User: The target is the putative HTH-type transcriptional regulator YybR from Methanobrevibacter: MNNDKKAGKCPMELAMELISRKWVIQILRDMFFRKKRFNEFKDGKSNLSNKVLSNCLKEMEENGLISRNSDENNQSIDYTLTDKGKKLNKVIYELAMFTLTTDLGNDFYDDETKIELENIFKNTLINNY

The starting nanobody is: AVQLQASGGGFVQPGGSLRLSCAASGFTFRLYDAGWFRQAPGKEREFVSYISAFSGTTYYEDSVKGRFTISRDNSKNTVYLQMNSLRAEDTATYYCAAVPMFTGSRDEENFDYWGQGTQVTVSS

In silico complex, binder last:
């Protein structure tokens, strides 16, 4: 058994190798929120070029987080979460909760807004998964 | 209770203008993307326009680009559709709809909340 491959490596470091690239977490969020088409991932990301997005999706596919699906005639392409990618649902949820439960969100959201955002993220990321 | 109340429809001559309004209640409107769909008699409901709550980015079906403008006023919980240069083929019932922000899909099955519709009739 080759113990050197596994020895001393923190589980966080293994996860970060998959998700630390810019845009990966935001694209995962978008897929949990039902986006699936290339152009849909660009909404709200003005600094995200087509080349960067294409490379990001390719890397996410190679890492087993998403699947690229085309129809029989290759006329449309969907990107969807794999079973592995879906296991990151709680990571996305807790990032949103960090903002909503600390002073980071206090300048942006009143109490009513925080409650509704908590419900939106819970329903999308927890109750549906 | 969640409600979307569409209004502003009516009869208008070709080339005319109408402004549709959709007032939202029962949810935090500024956290929801909003859109307009339309359905002519005997036809499937089709996408017209969409405005993102997150980015403010707007999207339009090709046949209405340059003629229709979607906008929103979060202080009034209202989304608007300004329709200019109206044509007979724009005759339909217009429905507003809402979905939680970050949902960029324009497929009608992804929208959670729907208004009752308002009739637009364009004829000479």
């Amino acid at each position: 058994m080759n113990n050197d491959k596994k020895a001393g490596k923190c589980p966080m470091e293994l996860a970060m190798e998959l998700i630390s690239r810019k845009w990966v977490i935001q694209i995962l969020r978008d897929m949990f929120f039902r986006k699936k088409r290339f152009n849909e991932f660009k909404d709200g990301k003005s600094n995200l070029s087509n080349k960067v997005l294409s490379n990001c999706l390719k890397e996410m596919e190679e890492n087993g987080l998403i699947s690229r699906n085309s129809d029989e005639n290759n006329q449309s392409i969907d990107y969807t979460l794999t079973d592995k990618g879906k296991k990151l649902n709680k990571v996305i949820y807790e990032l949103a909760m960090f903002t909503l439960t600390t002073d980071l969100g206090n300048d942006f959201y009143d109490d009513e807004t925080k409650i509704e955002l908590e419900n939106i993220f819970k329903n999308t990321l927890i109750n549906n998964y | 209770a969640v409600q979307l109340q569409a209004s502003g429809g009516g009869f208008v001559q070709p080339g005319g203008s109408l402004r549709l309004s959709c007032a939202a209640s029962g949810f935090t409107f500024r956290l929801y993307d909003a859109g307009w769909f339309r359905q002519a008699p005997g036809k499937e409901r089709e996408f017209v326009s969409y405005i993102s709550a997150f980015s403010g980015t707007t999207y339009y079906e090709d046949s209405v680009k340059g003629r229709f403008t979607i906008s929103r006023d979060n202080s009034k919980n209202t989304v608007y559709l300004q329709m200019n240069s109206l044509r007979a083929e724009d005759t339909a019932t217009y429905y507003c709809a809402a979905v939680p922000m970050f949902t960029g899909s324009r497929d009608e099955e992804n929208f959670d909340y729907w208004g009752q519709g308002t009739q637009v009739t364009v004829s000479s």

Any effect on binding discussed here, like every structure, is computed rather than measured.

The first round changes F to V at position 102 in the binder's CDR3, numbering each chain sequentially. What happens?

Expert: Predicted binding is weaker, so the starting design stays as the parent. F102 rests against target R29, F33 and F121, whereas the valine variant cannot be placed reliably. Valine may be too small to fill that space.

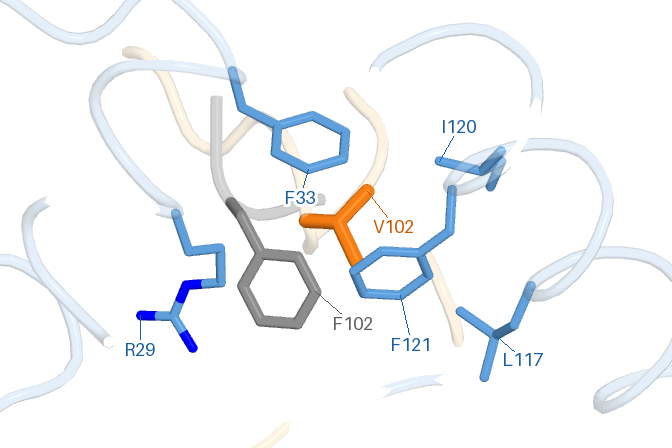
F to V at position 102, with the old side chain gray, the new one orange, and target residues including R29, F33 and F121 blue. Throughout, dashed lines are the polar contacts of just the one model drawn; the discussion ignores those that don't recur across predictions.

User: What about T to S at position 28, in CDR1?

Expert: Predicted affinity is about the same, and the parent stays. Threonine only grazes target E112, T113 and E116. Serine makes a hydrogen bond to E116, with no evident benefit.

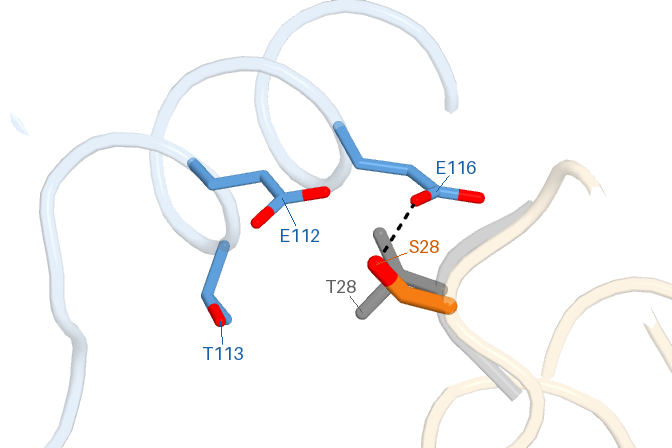
T to S at position 28, beside target E112, T113 and E116.

User: Suppose we combine S to T at position 55 in CDR2 with F to I at position 102 and S to F at position 105 in CDR3.

Expert: Predicted binding is essentially unchanged, so none is kept. T55 retains the hydrogen bond to target D43 and adds contact with G44. I102 holds target R29 and F33 but loses F121, while F105 turns a glancing contact with target E40 into packing and a backbone hydrogen bond. Elsewhere, binder G104 gains a backbone bond, binder Y32 and S52 lose hydrogen bonds, and binder D33 nears the like-charged target D43. Gains and losses may cancel.

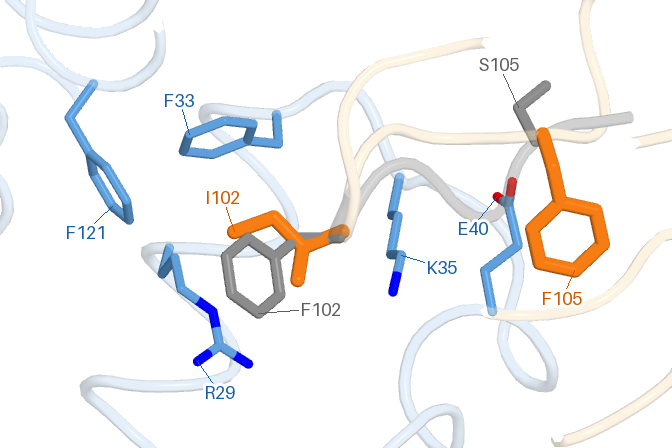
F to I at position 102 and S to F at position 105, with target R29, F33, K35, E40 and F121.

User: And T to H at position 28, L to Y at position 31 and F to W at position 102?

Expert: That combination is disfavored by the calculation and is dropped. In the parent, T28 lies at the interface's edge, L31 nestles against target T113, E116, L117 and I120, and F102 meets target R29, F33 and F121. The larger rings may crowd these helical surfaces, but the variant has no dependable bound structure, and no single mutation can be blamed.

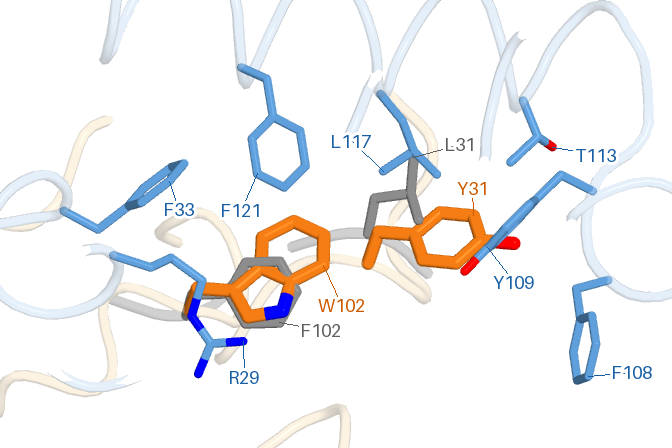
F to W at position 102 and L to Y at position 31, among target residues including R29, F33, T113 and L117.

User: How about A to M at position 34 in CDR1, with F to Y at position 102 and R to S at position 106 in CDR3?

Expert: Predicted affinity increases greatly, and this becomes the parent. Y102 keeps the packing against target R29 and F33 but gives up F121, while neighboring binder M101 settles onto the hydrophobic target residues L117, I120 and F121. Binder position 34 has no lasting target contact before or after, S106 now skims target E40, and binder F54 leaves target G44. CDR3 may fit better overall, but the credit cannot be divided among the mutations.

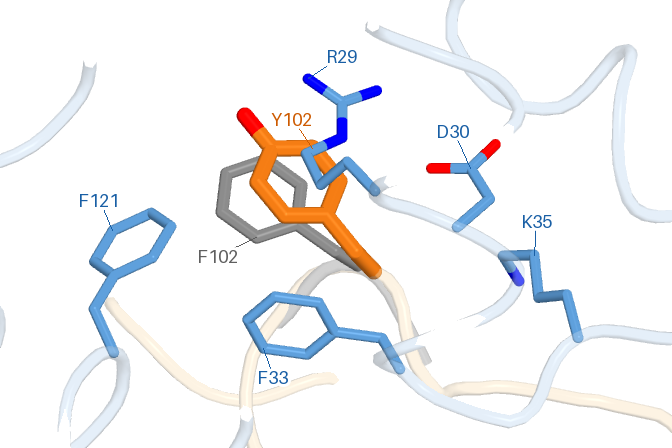
F to Y at position 102, near target R29, D30, F33, K35 and F121.

User: What does Y to H at position 32, in CDR1, do?

Expert: The variant is expected to be a weaker binder, so tyrosine stays. Y32 lightly touches target E116 and I120, while histidine makes no consistent contact, and the backbone hydrogen bond from binder T28 to target E116 disappears. The larger ring may help position CDR1 against this helix.

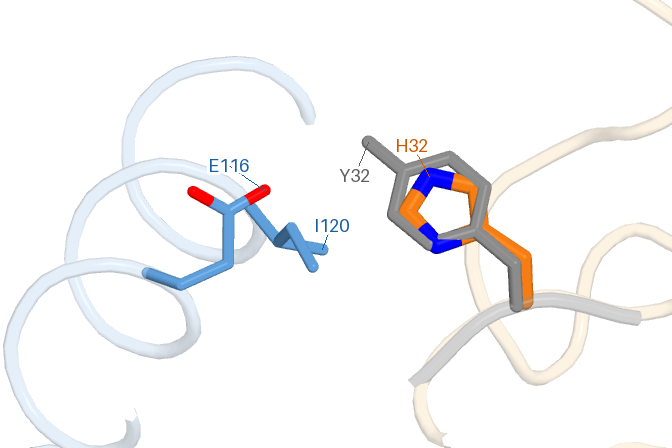
Y to H at position 32, with target E116 and I120.

User: This round has S to T at position 55, T to S at position 103 and S to T at position 106. How does it fare?

Expert: Predicted binding is much weaker, and the parent stands. T55 gains a hydrogen bond to target D43 and packing on G44, and position 106 still only skims target E40. S103 keeps touching target F33 but loses threonine's hydrogen bond to that backbone and its contact with R34. Binder M101 also leaves its hydrophobic patch, though binder Y102 and N110 gain packing. These small changes may together shift CDR3.

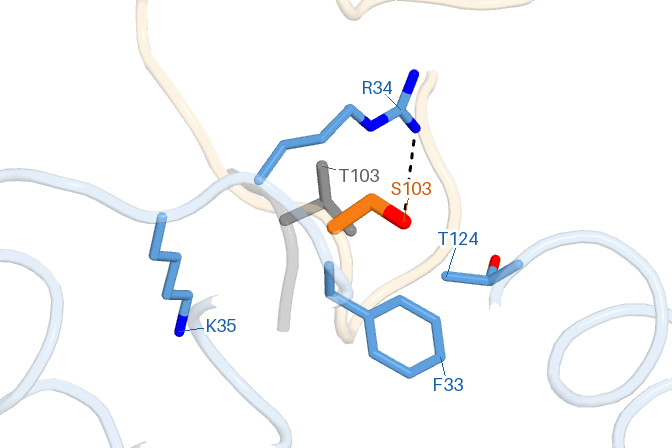
T to S at position 103, alongside target F33, R34 and K35.

User: What comes of T to N at position 57, in CDR2?

Expert: Predicted affinity is higher, and N57 is carried forward. In the parent, threonine only brushes target D43 and G44, whereas asparagine hydrogen-bonds to D43. Its amide reaches farther than a threonine hydroxyl, which probably suits this loop's carboxylate.

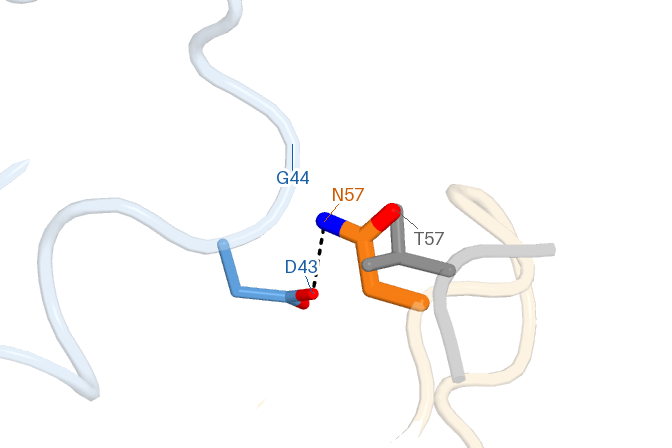
T to N at position 57, next to target D43 and G44.

User: And M to P at position 101, in CDR3?

Expert: Predicted affinity hardly moves, and methionine remains. Of target L117, I120 and F121, proline reaches only I120, which binder L31 stops touching. Binder N110 gains a hydrogen bond to the backbone of target R34. That may compensate, or methionine's broad packing may simply be dispensable.

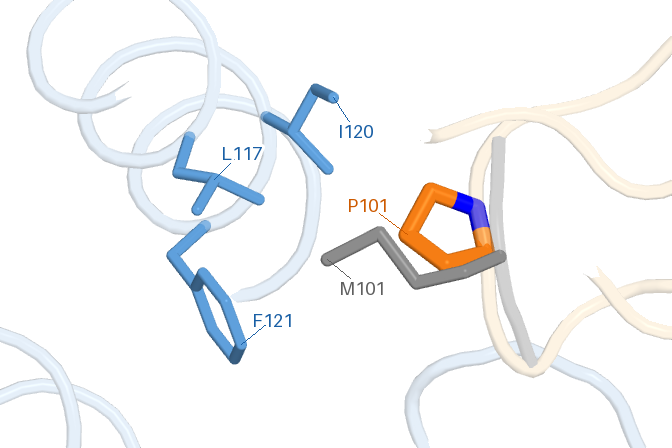
M to P at position 101, facing target L117, I120 and F121.

User: What about R to S at position 30 in CDR1, with F to W at position 111 in CDR3?

Expert: The pair is favored by the calculation and enters the parent. Serine gives up arginine's hydrogen bond to target T113, and neither ring at position 111 stays in contact with the target. The contacts do not explain this gain.

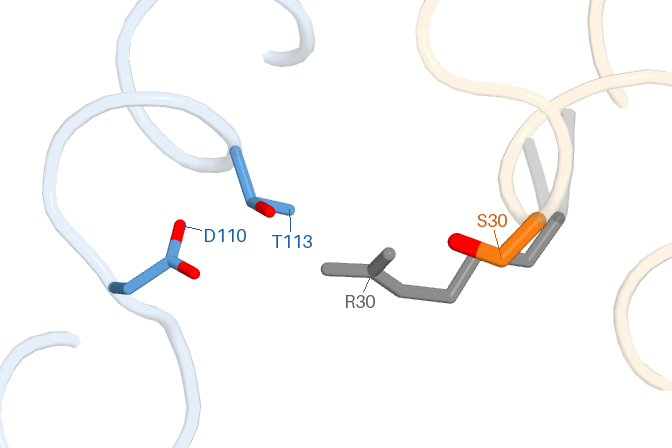
R to S at position 30, shown with target D110 and T113.

User: How does T to I at position 28 turn out?

Expert: Predicted binding is stronger, making this the new parent. Threonine's side-chain hydrogen bond to target E116 goes, but the backbone bond remains, and isoleucine lies against target E112 and E116. Binder Y32 also gains contact with target I120. Since serine's hydrogen bond brought no benefit earlier, covering the glutamates' nonpolar stems seems more useful here than bonding to their tips.

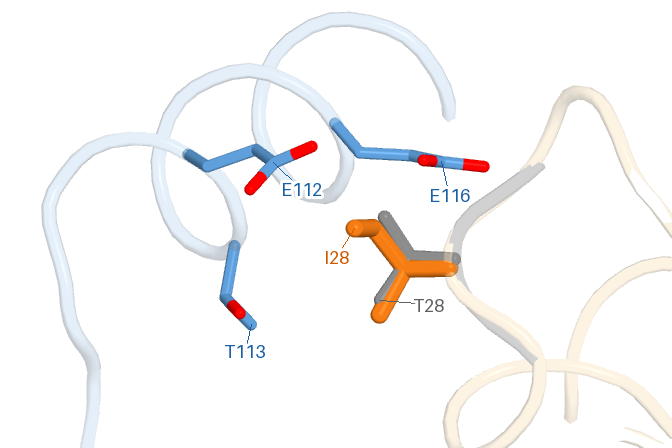
T to I at position 28, with target E112, T113 and E116.

User: What happens with N to E at position 110, in CDR3?

Expert: Predicted affinity decreases sharply, so asparagine is retained. N110 hydrogen-bonds to the backbone of target R34. Glutamate instead packs and forms a salt bridge with R34, while binder D107 loses its salt bridge to target K36. A charged glutamate cannot donate a hydrogen bond as an amide can, so it may sacrifice an anchor that aligns the loop.

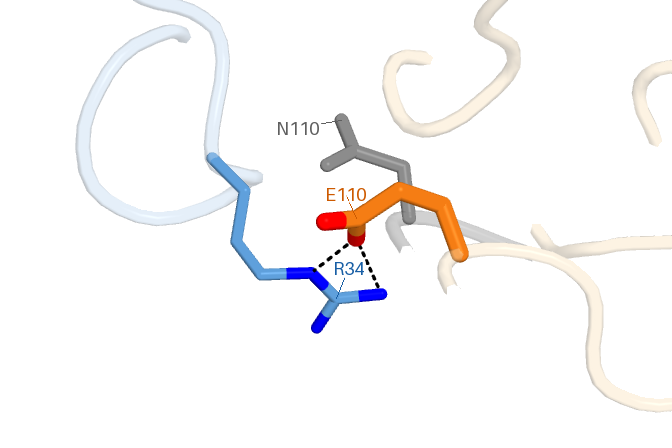
N to E at position 110, beside target R34.

User: And S to V at position 52, in CDR2?

Expert: This is expected to be a weaker binder, and it is set aside. Valine touches target D43 but cannot replace serine's hydrogen bond, and binder S55 loses its bond to D43 too. A nonpolar group probably leaves that carboxylate less well satisfied.

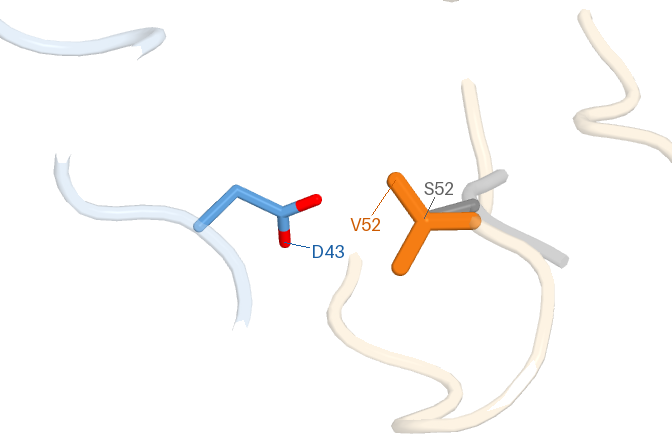
S to V at position 52, near target D43.

User: What does G to Y at position 104, in CDR3, give?

Expert: Predicted affinity is far lower, so the parent keeps glycine. G104 makes a backbone hydrogen bond to target K35. Tyrosine trades this for contact with target K35, E40 and D43 and a bond to the E40 backbone. Meanwhile, binder S105 loses its hydrogen bond to target E40, and binder D107 and E109 lose salt bridges to target R37 and K36, respectively. The ring seems to displace the surrounding loop.

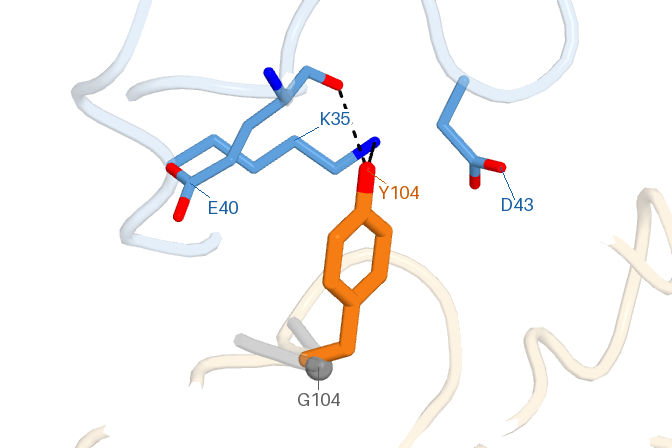
G to Y at position 104, among target K35, E40 and D43.

User: How about Y to F at position 59 in CDR2, plus V to L at position 99 in CDR3?

Expert: The pair is strongly disfavored by the calculation, and neither is adopted. F59 still lies against target D43 but lacks the hydroxyl that bonded to it. Position 99 only grazes target R34 either way. Binder Y32 and M101 lose contact with target I120, and binder T103 shifts from target R34 to F33. The missing hydroxyl is a plausible cause, but leucine could also disturb CDR3.

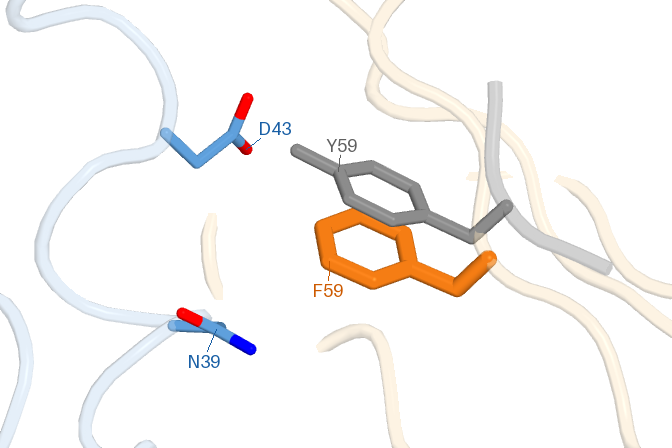
Y to F at position 59, with target N39 and D43.

User: What is the effect of M to F at position 101?

Expert: Predicted binding is much the same, leaving the parent in place. Phenylalanine keeps methionine's contacts with target L117, I120 and F121 and adds F33, while binder Y102 gains a hydrogen bond to target R29. Taken with proline, this suggests the position accepts quite different nonpolar shapes without rewarding extra contact.

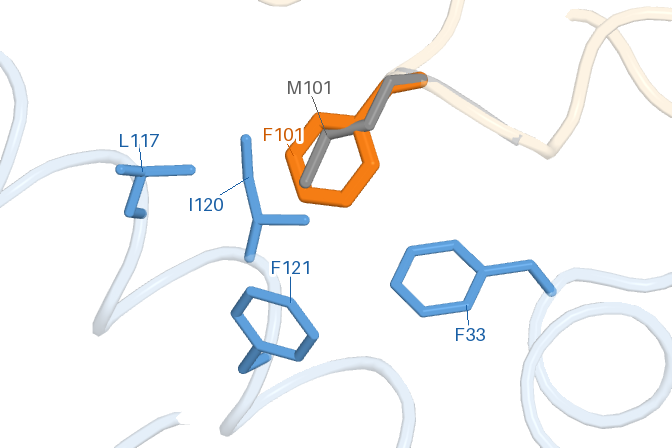
M to F at position 101, facing target F33, L117, I120 and F121.

User: And Y to H at position 59?

Expert: Predicted affinity stays about level, and tyrosine is kept. Histidine preserves both the hydrogen bond and the packing with target D43. Binder N57 gains packing there, while binder Y32 loses target I120. This supports the idea that position 59 needs a hydrogen-bond donor more than tyrosine specifically.

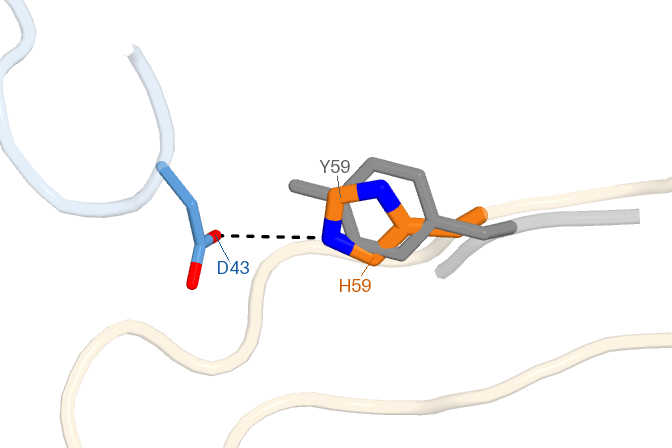
Y to H at position 59, next to target D43.

User: What about G to D at position 104?

Expert: Predicted binding is far weaker, and the mutation is discarded. Aspartate exchanges glycine's backbone hydrogen bond to target K35 for a salt bridge, but sits close to the negatively charged target D43. Repulsion may contribute, although uncharged tyrosine also fares badly, suggesting that the loop needs glycine's small size or backbone freedom.

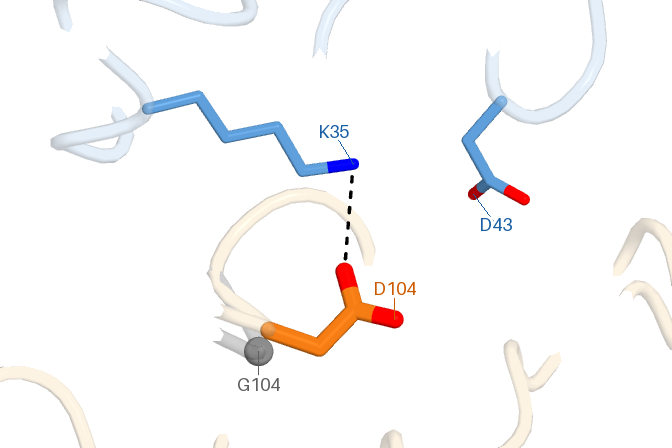
G to D at position 104, with target K35 and D43.

User: Which design comes out best overall?

Expert: The parent that emerges from T to I at position 28, which is expected to be a much stronger binder than the start and has a confidently modelled interface. It carries I28, S30, M34, N57, Y102, S106 and W111: AVQLQASGGGFVQPGGSLRLSCAASGFIFSLYDMGWFRQAPGKEREFVSYISAFSGNTYYEDSVKGRFTISRDNSKNTVYLQMNSLRAEDTATYYCAAVPMYTGSSDEENWDYWGQGTQVTVSS

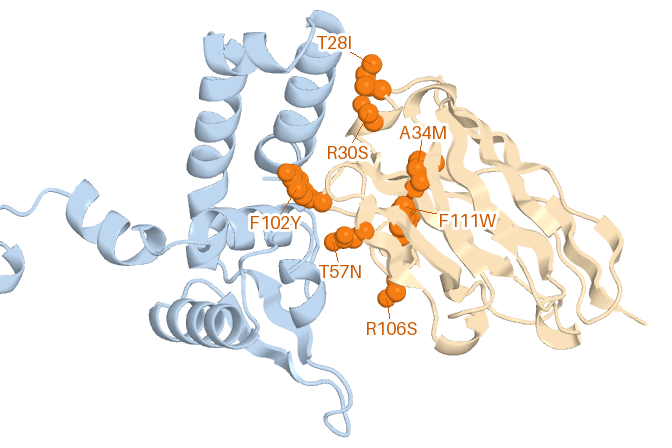
The whole final complex, with the target pale blue, the binder pale orange, and side chains that differ from the start as orange spheres.

User: So what does this target want from a binder?

Expert: Along the target helix from E112 to F121, the predictions favor nonpolar and aromatic side chains, supplied by binder I28, L31, Y32, P100 and M101. Isoleucine is preferred to threonine at 28 and tyrosine to histidine at 32, while 101 tolerates proline or phenylalanine.

Around target D43, they favor hydrogen-bond donors: binder S52, S55, N57 and tyrosine or histidine at 59. Nonpolar replacements here are best avoided.

Across target R29 to E40, they favor a closely fitted CDR3. Binder Y102 lays its ring against target R29 and F33, and binder T103 rests on target R34. Binder G104, S105 and N110 supply hydrogen bonds, while the acidic binder residues D107, E109 and D112 pair with the basic cluster of target R34, K36 and R37. The predictions favor keeping glycine at 104 and asparagine at 110, and avoiding valine at 102. In this loop, a new salt bridge or a larger contact does not make up for losing the existing backbone hydrogen bonds.